An antibody Fv against Zymomonas RadC

The target was the DNA repair protein RadC from Zymomonas, possibly a single domain of it: MKLSLAISDRQESRHHRGCVRCLEDAIGLFEWRFVGLKIEQVHIAYMTSEGNILAVIGENVGDHLMSYLDVRNILRHAIILSADSLIVAHNHPSGDPTPSYMDKETTRRLALVTRMAGIQLIDHLIFANKKCQSFHSIGLL

The starting Fv was: VH: QVQLVQSGAEVKKPGASVKVSCKASGYGSFWFNIHWVRQAPGQGLEWMGYISISYGGAKYNEKFRGKATMTSDTSASTAYMELSSLRSDDTAVYYCARIDLDYYAFVYWGQGTTVTVSS VL: DIVMTQSPSTLSASVGDRVTITCKASQDIQRWLAWYQQKPGKAPKLLISDASKLQSGVPSRFSGSGSGTEFTLTISSLQPDDFATYFCQQSKSLPFTFGQGTKLEIK

Predicted complex (target, then binder):
């Protein structure tokens, strides 16, 4: 009893209570992961239907970032973790957080594939130059 | 197969309020955000905001903050928009709409709810 | 807010004509642009998304082009069913904004 409470308290000291309930929670979960990067990287949060975080996993992206997102591997992780929902995040070293055409197309493909598996893609966040653009907040998800 | 069905026309006096409903069907288990768009007589379209299922709460066009309140009842698959302190210039058709991910655009529209504010 | 300006506001044309409607954004919206058709008493109907992607079931006489700040909707051979009001809409940033509309009338 007391040991499990102590472990939970330590996890909550990282600016989050281990769940995502709003956009600000999602930004806080990802923002620090992209600080100072000069290349694009992708991180995916795997969550329950209530937004409890099961894992946050960085993805290997190769030379052509979002166009090479490994949807099979994401689905494998989601199934193993028993995730109900996902948030995907990446950065634009260019400094412009506006989604590109390929960002839109990759997000659409991921959302459709995960939906077929009973997993909802909640949002796609793009970090650039201390800014964040959310697909959900701009009404696209 | 996706359908949005809105509540019927309303006639109100200035100062009253009105609550418009938008019932969604054909979704399966996933429930996406519902947007609201108004059209005054003989005028163009104005986006008012949406109710978020994903993060909870609503996102408003600042023009309508304080005028419109958007809520949802997920168990009934229904979104609501309440307009308060009605004025004659609130007379309009109010649409609910949903984005389709294949197009990233409003594919699904309700039939519209006419709200008439007159003394 | 991104201002969307359509021209012309009203267009008179005959069946069989080729018509072009333009839409100008106050800032770069890349290809985040949709076109809608609306008939009196009806909800808008999506014609084109992502500047040039035709929605399923929309006749091939409709086409869209453009990127950045200038966009066009073209009807290659006008049919009686095409007399309606047309709106462009940007989805790059909130608030979403529509053009003021172009009413296409029979000449």
């Amino acid at each position: 009893m007391k040991l499990s409470l102590a472990i939970s308290d330590r996890q909550e000291s990282r600016h989050h209570r281990g769940c995502v309930r709003c956009l600000e929670d999602a930004i806080g979960l990802f923002e620090w992961r992209f600080v100072g990067l000069k290349i694009e990287q992708v991180h995916i949060a795997y969550m329950t239907s209530e937004g409890n975080i099961l894992a946050v996993i960085g993805e290997n992206v190769g030379d052509h970032l979002m166009s090479y997102l490994d949807v099979r591997n994401i689905l494998r992780h989601a199934i193993i973790l028993s995730a109900d929902s996902l948030i995907v995040a990446h950065n634009h070293p260019s400094g412009d957080p506006t989604p590109s055409y390929m960002d839109k197309e990759t997000t659409r493909r991921l959302a459709l594939v995960t939906r077929m598996a009973g997993i909802q893609l909640i949002d796609h966040l793009i970090f650039a130059n201390k800014k964040c653009q959310s697909f959900h907040s701009i009404g696209l998800l | 197969q996706v359908q949005l069905v809105q509540s019927g026309a309303e006639v109100k006096k200035p100062g009253a309020s009105v609550k418009v409903s938008c019932k969604a069907s054909g979704y399966g288990s996933f429930w996406f955000n519902i947007h609201w768009v108004r059209q005054a007589p003989g005028q163009g379209l104005e986006w008012m905001g949406y109710i978020s299922i994903s993060y909870g709460g609503a996102k408003y066009n600042e023009k309508f903050r304080g005028k419109a309140t958007m809520t949802s009842d997920t168990s009934a698959s229904t979104a609501y928009m309440e307009l308060s302190s009605l004025r004659s210039d609130d007379t309009a058709v109010y649409y609910c709409a949903r984005i389709d991910l294949d197009y990233y655009a409003f594919v699904y529209w309700g039939q519209g709810t006419t709200v008439t504010v007159s003394s | 807010d991104i201002v969307m300006t359509q021209s012309p506001s009203t267009l008179s044309a005959s069946v069989g004509d080729r018509v072009t409607i333009t839409c100008k954004a106050s800032q770069d919206i890349q290809r985040w642009l949709a076109w809608y058709q609306q008939k009196p008493g009806k909800a808008p109907k999506l014609l084109i998304s992502d500047a040039s992607k035709l929605q399923s079931g929309v006749p091939s006489r409709f086409s869209g082009s453009g990127s950045g700040t200038e966009f066009t909707l073209t009807i290659s051979s006008l049919q009686p069913d095409d007399f309606a009001t047309y709106f462009c809409q940007q989805s790059k940033s909130l608030p979403f904004t529509f053009g003021q509309g172009t009413k296409l009338e029979i000449k």

Binder residues carry the prefix VH or VL and are numbered sequentially along each chain; unprefixed residues belong to the target. All structures and outcomes here were computed, and none was measured in a laboratory.

In the starting model, VH Y55 lay against a patch around C22, L23 and I122, and VH N33, VH Y50 and VH S52 hydrogen-bonded to nearby H136. CDR-H3 and CDR-L3 covered the nonpolar stretch from I138 to L141, while VH Y104 reached the helix bearing K104 and R108. This design was the first running best.

Trial 1 combined VH F30L/F32K with VL D50F. VH F30 had rested on Q120, and the other two had no consistent partner. Predicted binding after these mutations was greatly reduced. No reliable pose emerged, and the sparse original contacts did not explain the loss.

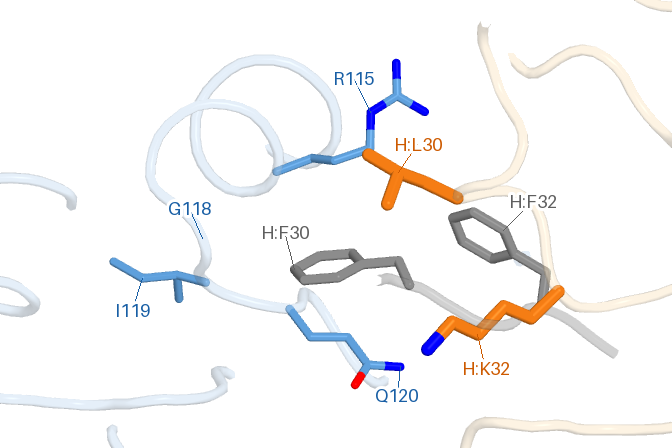
VH F30L/F32K beside target R115, G118, I119 and Q120, with old side chains gray, new ones orange and target residues blue. Only one of the repeated predictions is pictured each time, with dashes for its possible hydrogen bonds; the text counts only contacts that most of the models share.

Trial 2 made VH Y55H, replacing a tyrosine that touched C22, L23, I122 and H136 and hydrogen-bonded to D123. Compared with the running best, it produced far looser predicted binding. The Fv could not be placed with confidence, perhaps because the smaller, more polar ring covered this patch poorly and nothing compensated.

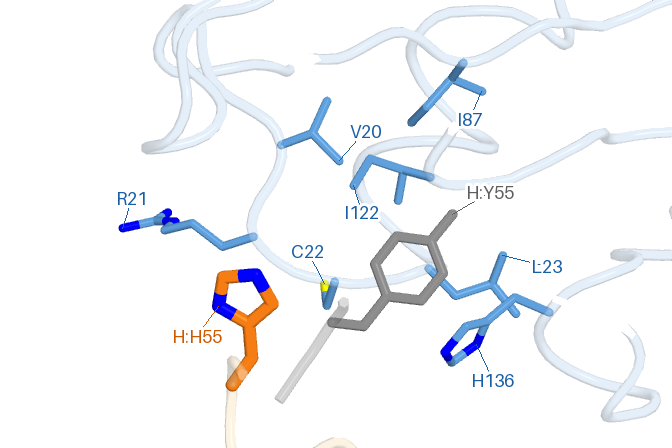
VH Y55H laid onto the earlier pose, near target C22, L23, I122 and H136.

Trial 3 made VH Y27W/S52N/I99L. The serine had hydrogen-bonded to H136, while the tyrosine grazed R115 and the isoleucine G139. In this variant, modelled recognition of the target was much poorer. The pose was uncertain, and no single mutation could be blamed.

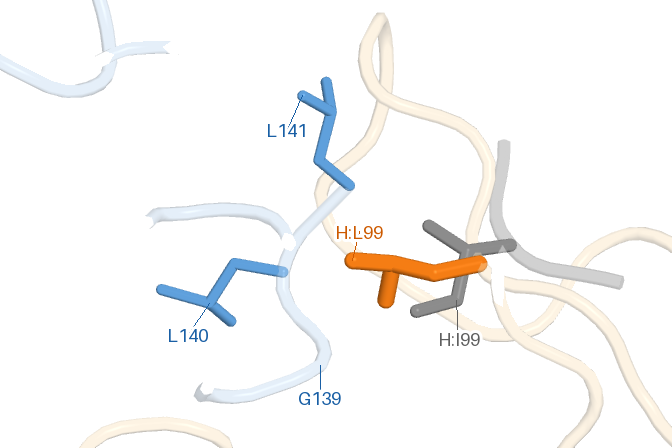
VH I99L beside target G139, L140 and L141.

Trial 4 paired VH N33P with VL L94R, changing a hydrogen-bond partner of H136 and a leucine lying on I138. Predicted binding deteriorated sharply versus the running best, leaving no dependable pose. Proline lacks asparagine's polar side chain, and arginine would bring charge to a nonpolar contact, so either could have been responsible.

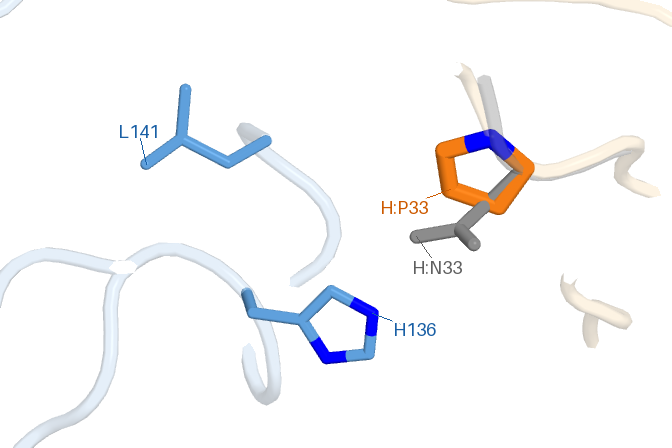
VH N33P laid onto the earlier pose, with target H136 and L141.

Trial 5 combined VH H35L/I99V with VL L94I. Both VH residues had brushed G139, and the VL leucine had met I138. Computed binding after the change was greatly reduced, and the complex was poorly defined. These side chains may have helped shape the loops, although their effects were not separated.

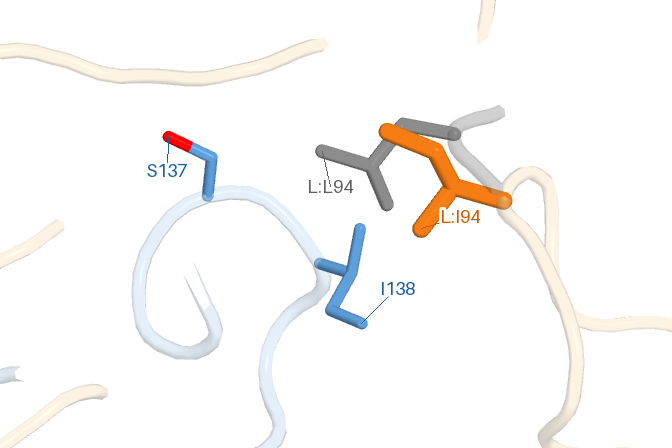
VL L94I beside target S137 and I138.

Trial 6 made VH L101I in CDR-H3, where leucine had touched L141. Compared with the running best, it produced far tighter predicted binding and was carried forward. Isoleucine kept L141 and added R108 and A111, suggesting that branching nearer the backbone fitted better against the helix. Elsewhere, VH W31 gained a hydrogen bond to the S49 backbone, VH Y55 reached A26, and VH F30 left Q120.

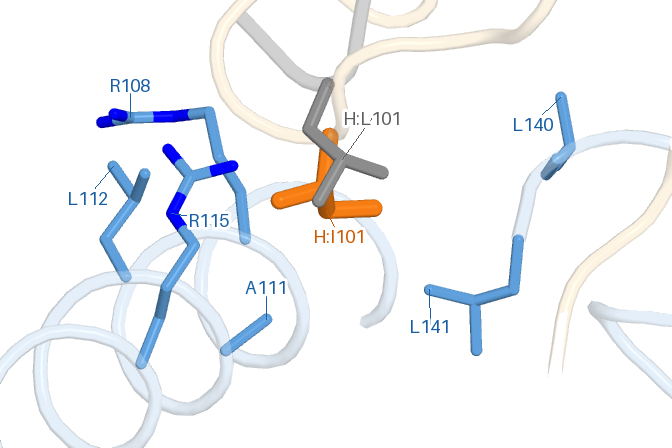
VH L101I among target R108, A111, L112, R115, L140 and L141.

Trial 7 made VH I99N, at a CDR-H3 residue lightly touching G139 and L140. In this variant, predicted recognition was much poorer, with no trustworthy pose. A polar amide probably suited these nonpolar surroundings badly, or supported the loop less well.

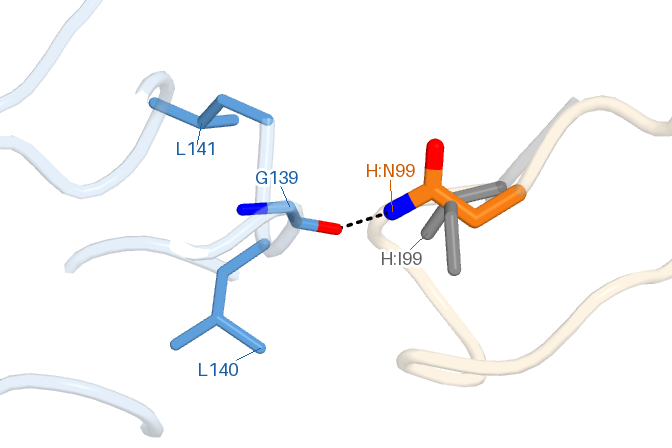
VH I99N beside target G139, L140 and L141.

Trial 8 made VH Y55E in CDR-H2. The tyrosine now covered V20 and A26 as well as its original patch. Predicted binding deteriorated versus the running best. Glutamate kept C22 and L23 and hydrogen-bonded to the L23 backbone, but gave up the rest, including the bond to D123. VH W31 shifted from S49, G51 and Q120 toward C22 and L23, apparently without repaying the lost coverage.

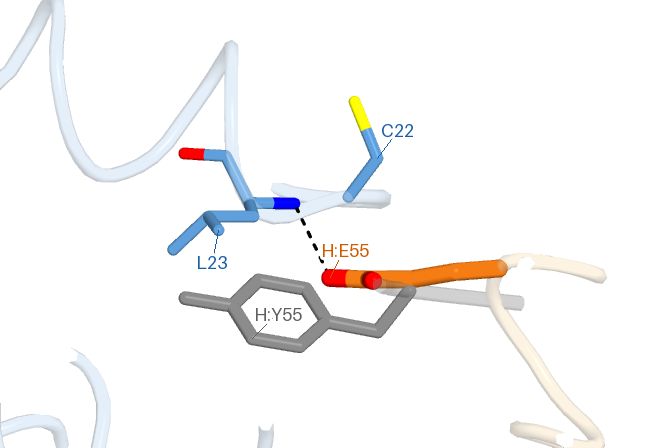
VH Y55E with target C22 and L23, the old binder laid onto the new pose.

Trial 9 made VH Y55D/D102L, replacing the same tyrosine and a CDR-H3 aspartate that lay against L112. Predicted binding after these mutations improved, and both were kept. VH L102 contacted A111, L112 and R115, and its backbone hydrogen-bonded to R108. VH D55 touched only C22, while VH W31 moved onto V20, R21 and C22. A better nonpolar match to the helix plausibly outweighed the loss of the ring, but neither mutation was tested alone.

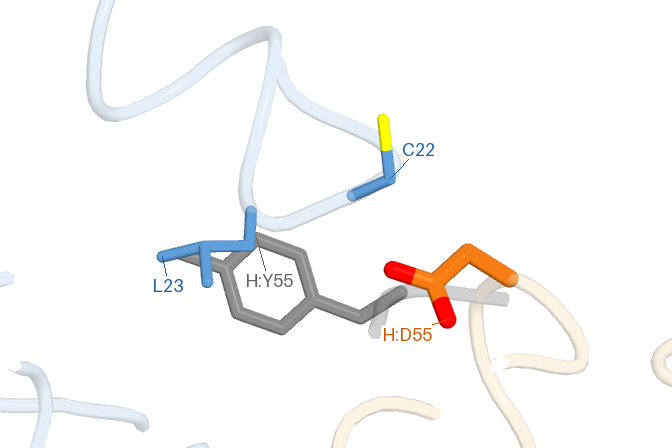
VH Y55D with target C22 and L23, the old binder laid onto the new pose.

Trial 10 made VH L102W, replacing the leucine seated on A111, L112 and R115. Compared with the running best, it produced far looser modelled binding. Tryptophan retained the backbone bond and lay on R108 and L112, but lost A111 and R115, and VH Y27 came away from Q120. The indole was probably too bulky to settle where leucine had.

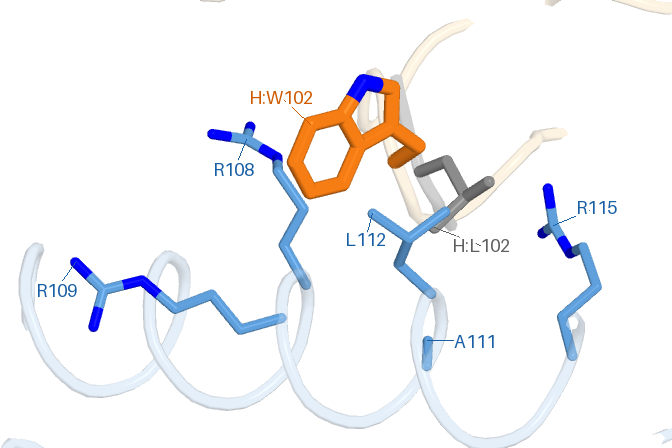
VH L102W against target R108, R109, A111, L112 and R115.

Trial 11 combined VH Y27N/S54N with VL W32D. The tyrosine had rested on Q120, the serine had skimmed R21, C22 and H136, and the tryptophan had contacted K104 and L140. In this variant, predicted recognition was better, and all three mutations were carried forward. VL D32 formed a salt bridge with K104 and VH N54 hydrogen-bonded to the R21 backbone, whereas VH N27 only grazed Q120 and VH N33 lost its bond to the H136 side chain. Either new polar contact could have contributed to the gain.

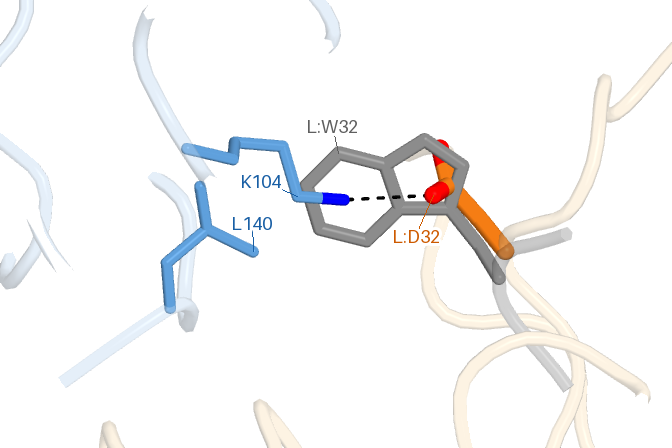
VL W32D beside target K104 and L140.

Trial 12 made VH F30I/I101V/Y104F. The phenylalanine had brushed the loops around R21 and E50, and the isoleucine had met A111 and L141. The tyrosine had lain among K104, R108, F135 and L140, hydrogen-bonding to the K104 backbone. Predicted binding held about steady, and the running best was retained. VH I30 had no stable partner, but VH V101 and VH F104 preserved their predecessors' packing. The tyrosine hydroxyl seemed dispensable, although new hydrogen bonds from the VH W31 backbone to Q120 and from VH N33 to H136 may have offset its loss.

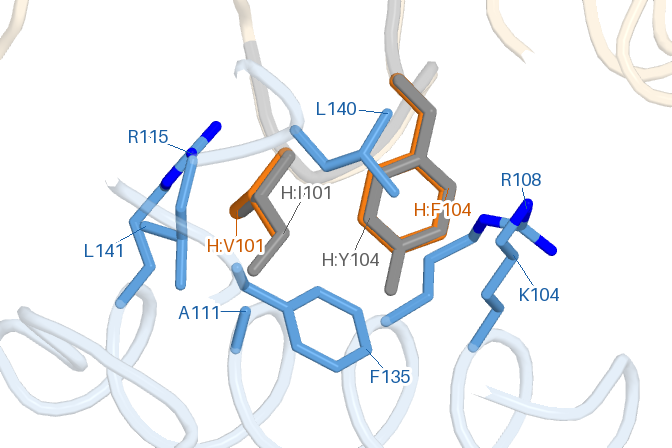
VH I101V/Y104F among target K104, R108, A111, F135, L140 and L141.

Trial 13 made VH N33D in CDR-H1, where asparagine lay on H136 and hydrogen-bonded to the backbones of H136 and L141. Computed binding after the mutation was essentially unchanged, and it was not kept. Aspartate bonded to the H136 side chain instead, while VH F30 gained contact with S85, Q120 and I122 and VH W31 left L23. The exchanges appeared to balance.

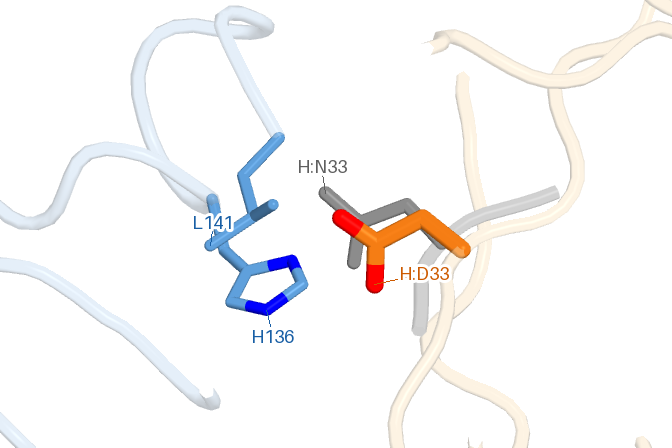
VH N33D beside target H136 and L141.

Trial 14 combined VH D100Y with VL K53Q/S91W. The aspartate had formed a salt bridge with R115, the lysine had sat near the similarly charged R108, and the serine had just reached L140. Compared with the running best, the set produced far looser predicted binding and no reliable pose. Losing the salt bridge or crowding the interface with large rings may have overwhelmed any relief of repulsion.

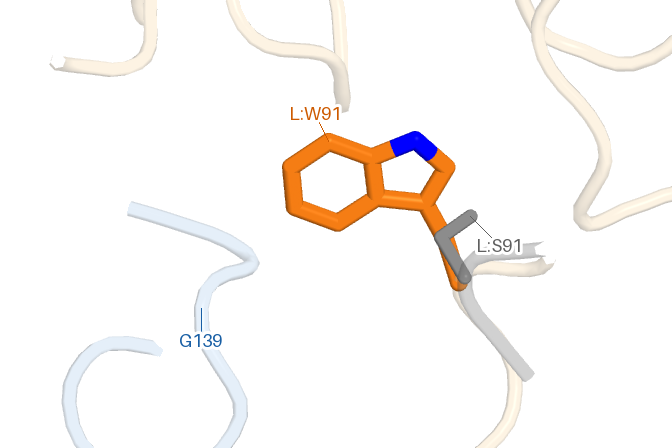
VL S91W beside target G139.

Trial 15 made VH G28V/L102W, changing a glycine at the edge of Q120 and the leucine on A111, L112 and R115. Predicted binding deteriorated versus the running best. Valine hardly engaged Q120, tryptophan again gave up A111 and R115, and VH I99 lost L140. Given trial 10, the tryptophan was the likelier cause.

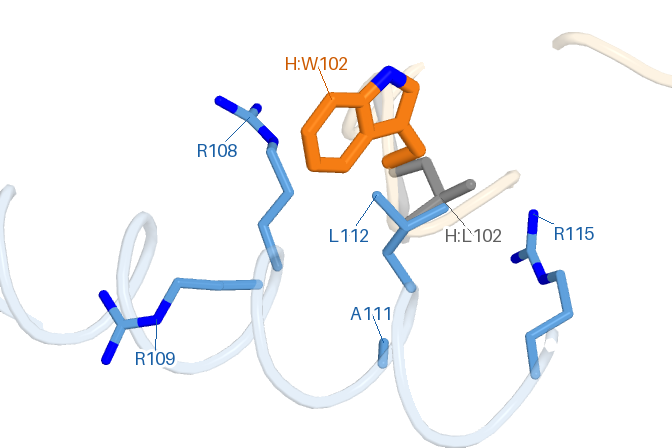
VH L102W in the double variant, against target R108, R109, A111, L112 and R115.

The best design overall came from trial 11 and carried VH Y27N/S54N/Y55D/L101I/D102L with VL W32D. Its interface was modelled with confidence, and its predicted binding was far better than that of the start.

Its sequence was: VH: QVQLVQSGAEVKKPGASVKVSCKASGNGSFWFNIHWVRQAPGQGLEWMGYISINDGGAKYNEKFRGKATMTSDTSASTAYMELSSLRSDDTAVYYCARIDILYYAFVYWGQGTTVTVSS VL: DIVMTQSPSTLSASVGDRVTITCKASQDIQRDLAWYQQKPGKAPKLLISDASKLQSGVPSRFSGSGSGTEFTLTISSLQPDDFATYFCQQSKSLPFTFGQGTKLEIK

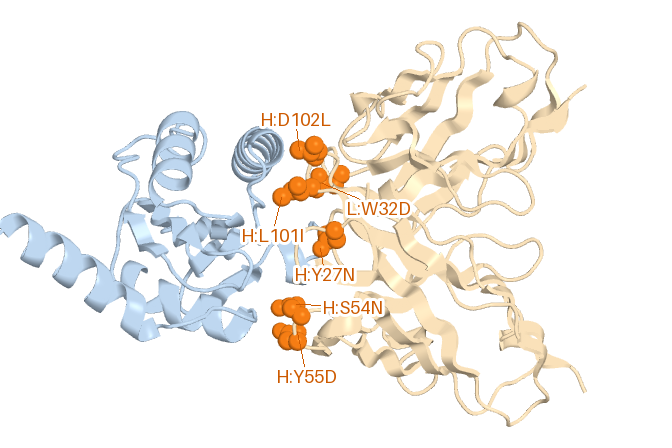
The final complex, with the target pale blue, the binder pale orange and side chains that differ from the start as orange spheres.

The predictions favored a binder whose CDR-H3 laid medium-sized aliphatic side chains against the helix from R108 to R115. Isoleucine at VH 101 was the only gain isolated by a single mutation, and valine was tolerated there in combination. Leucine suited VH 102, isoleucine at VH 99 lay on L140 and L141, and an aromatic ring at VH 104 covered K104, R108, F135 and L140. Around this core, the favored design paired aspartates at VH 100, VL 32 and VL 50 with R115, K104 and R108, respectively. It also covered the patch around C22 with VH W31, met I138 with VL L94, and accepted asparagine or aspartate at VH 33 beside H136.

The predictions disfavored tryptophan at VH 102, asparagine at VH 99, and histidine or glutamate in place of VH Y55, whose ring was given up successfully only when aspartate arrived together with VH L102. Combinations that put proline at VH 33 or removed the salt bridge to R115 also fared badly, although the responsible mutations were not isolated.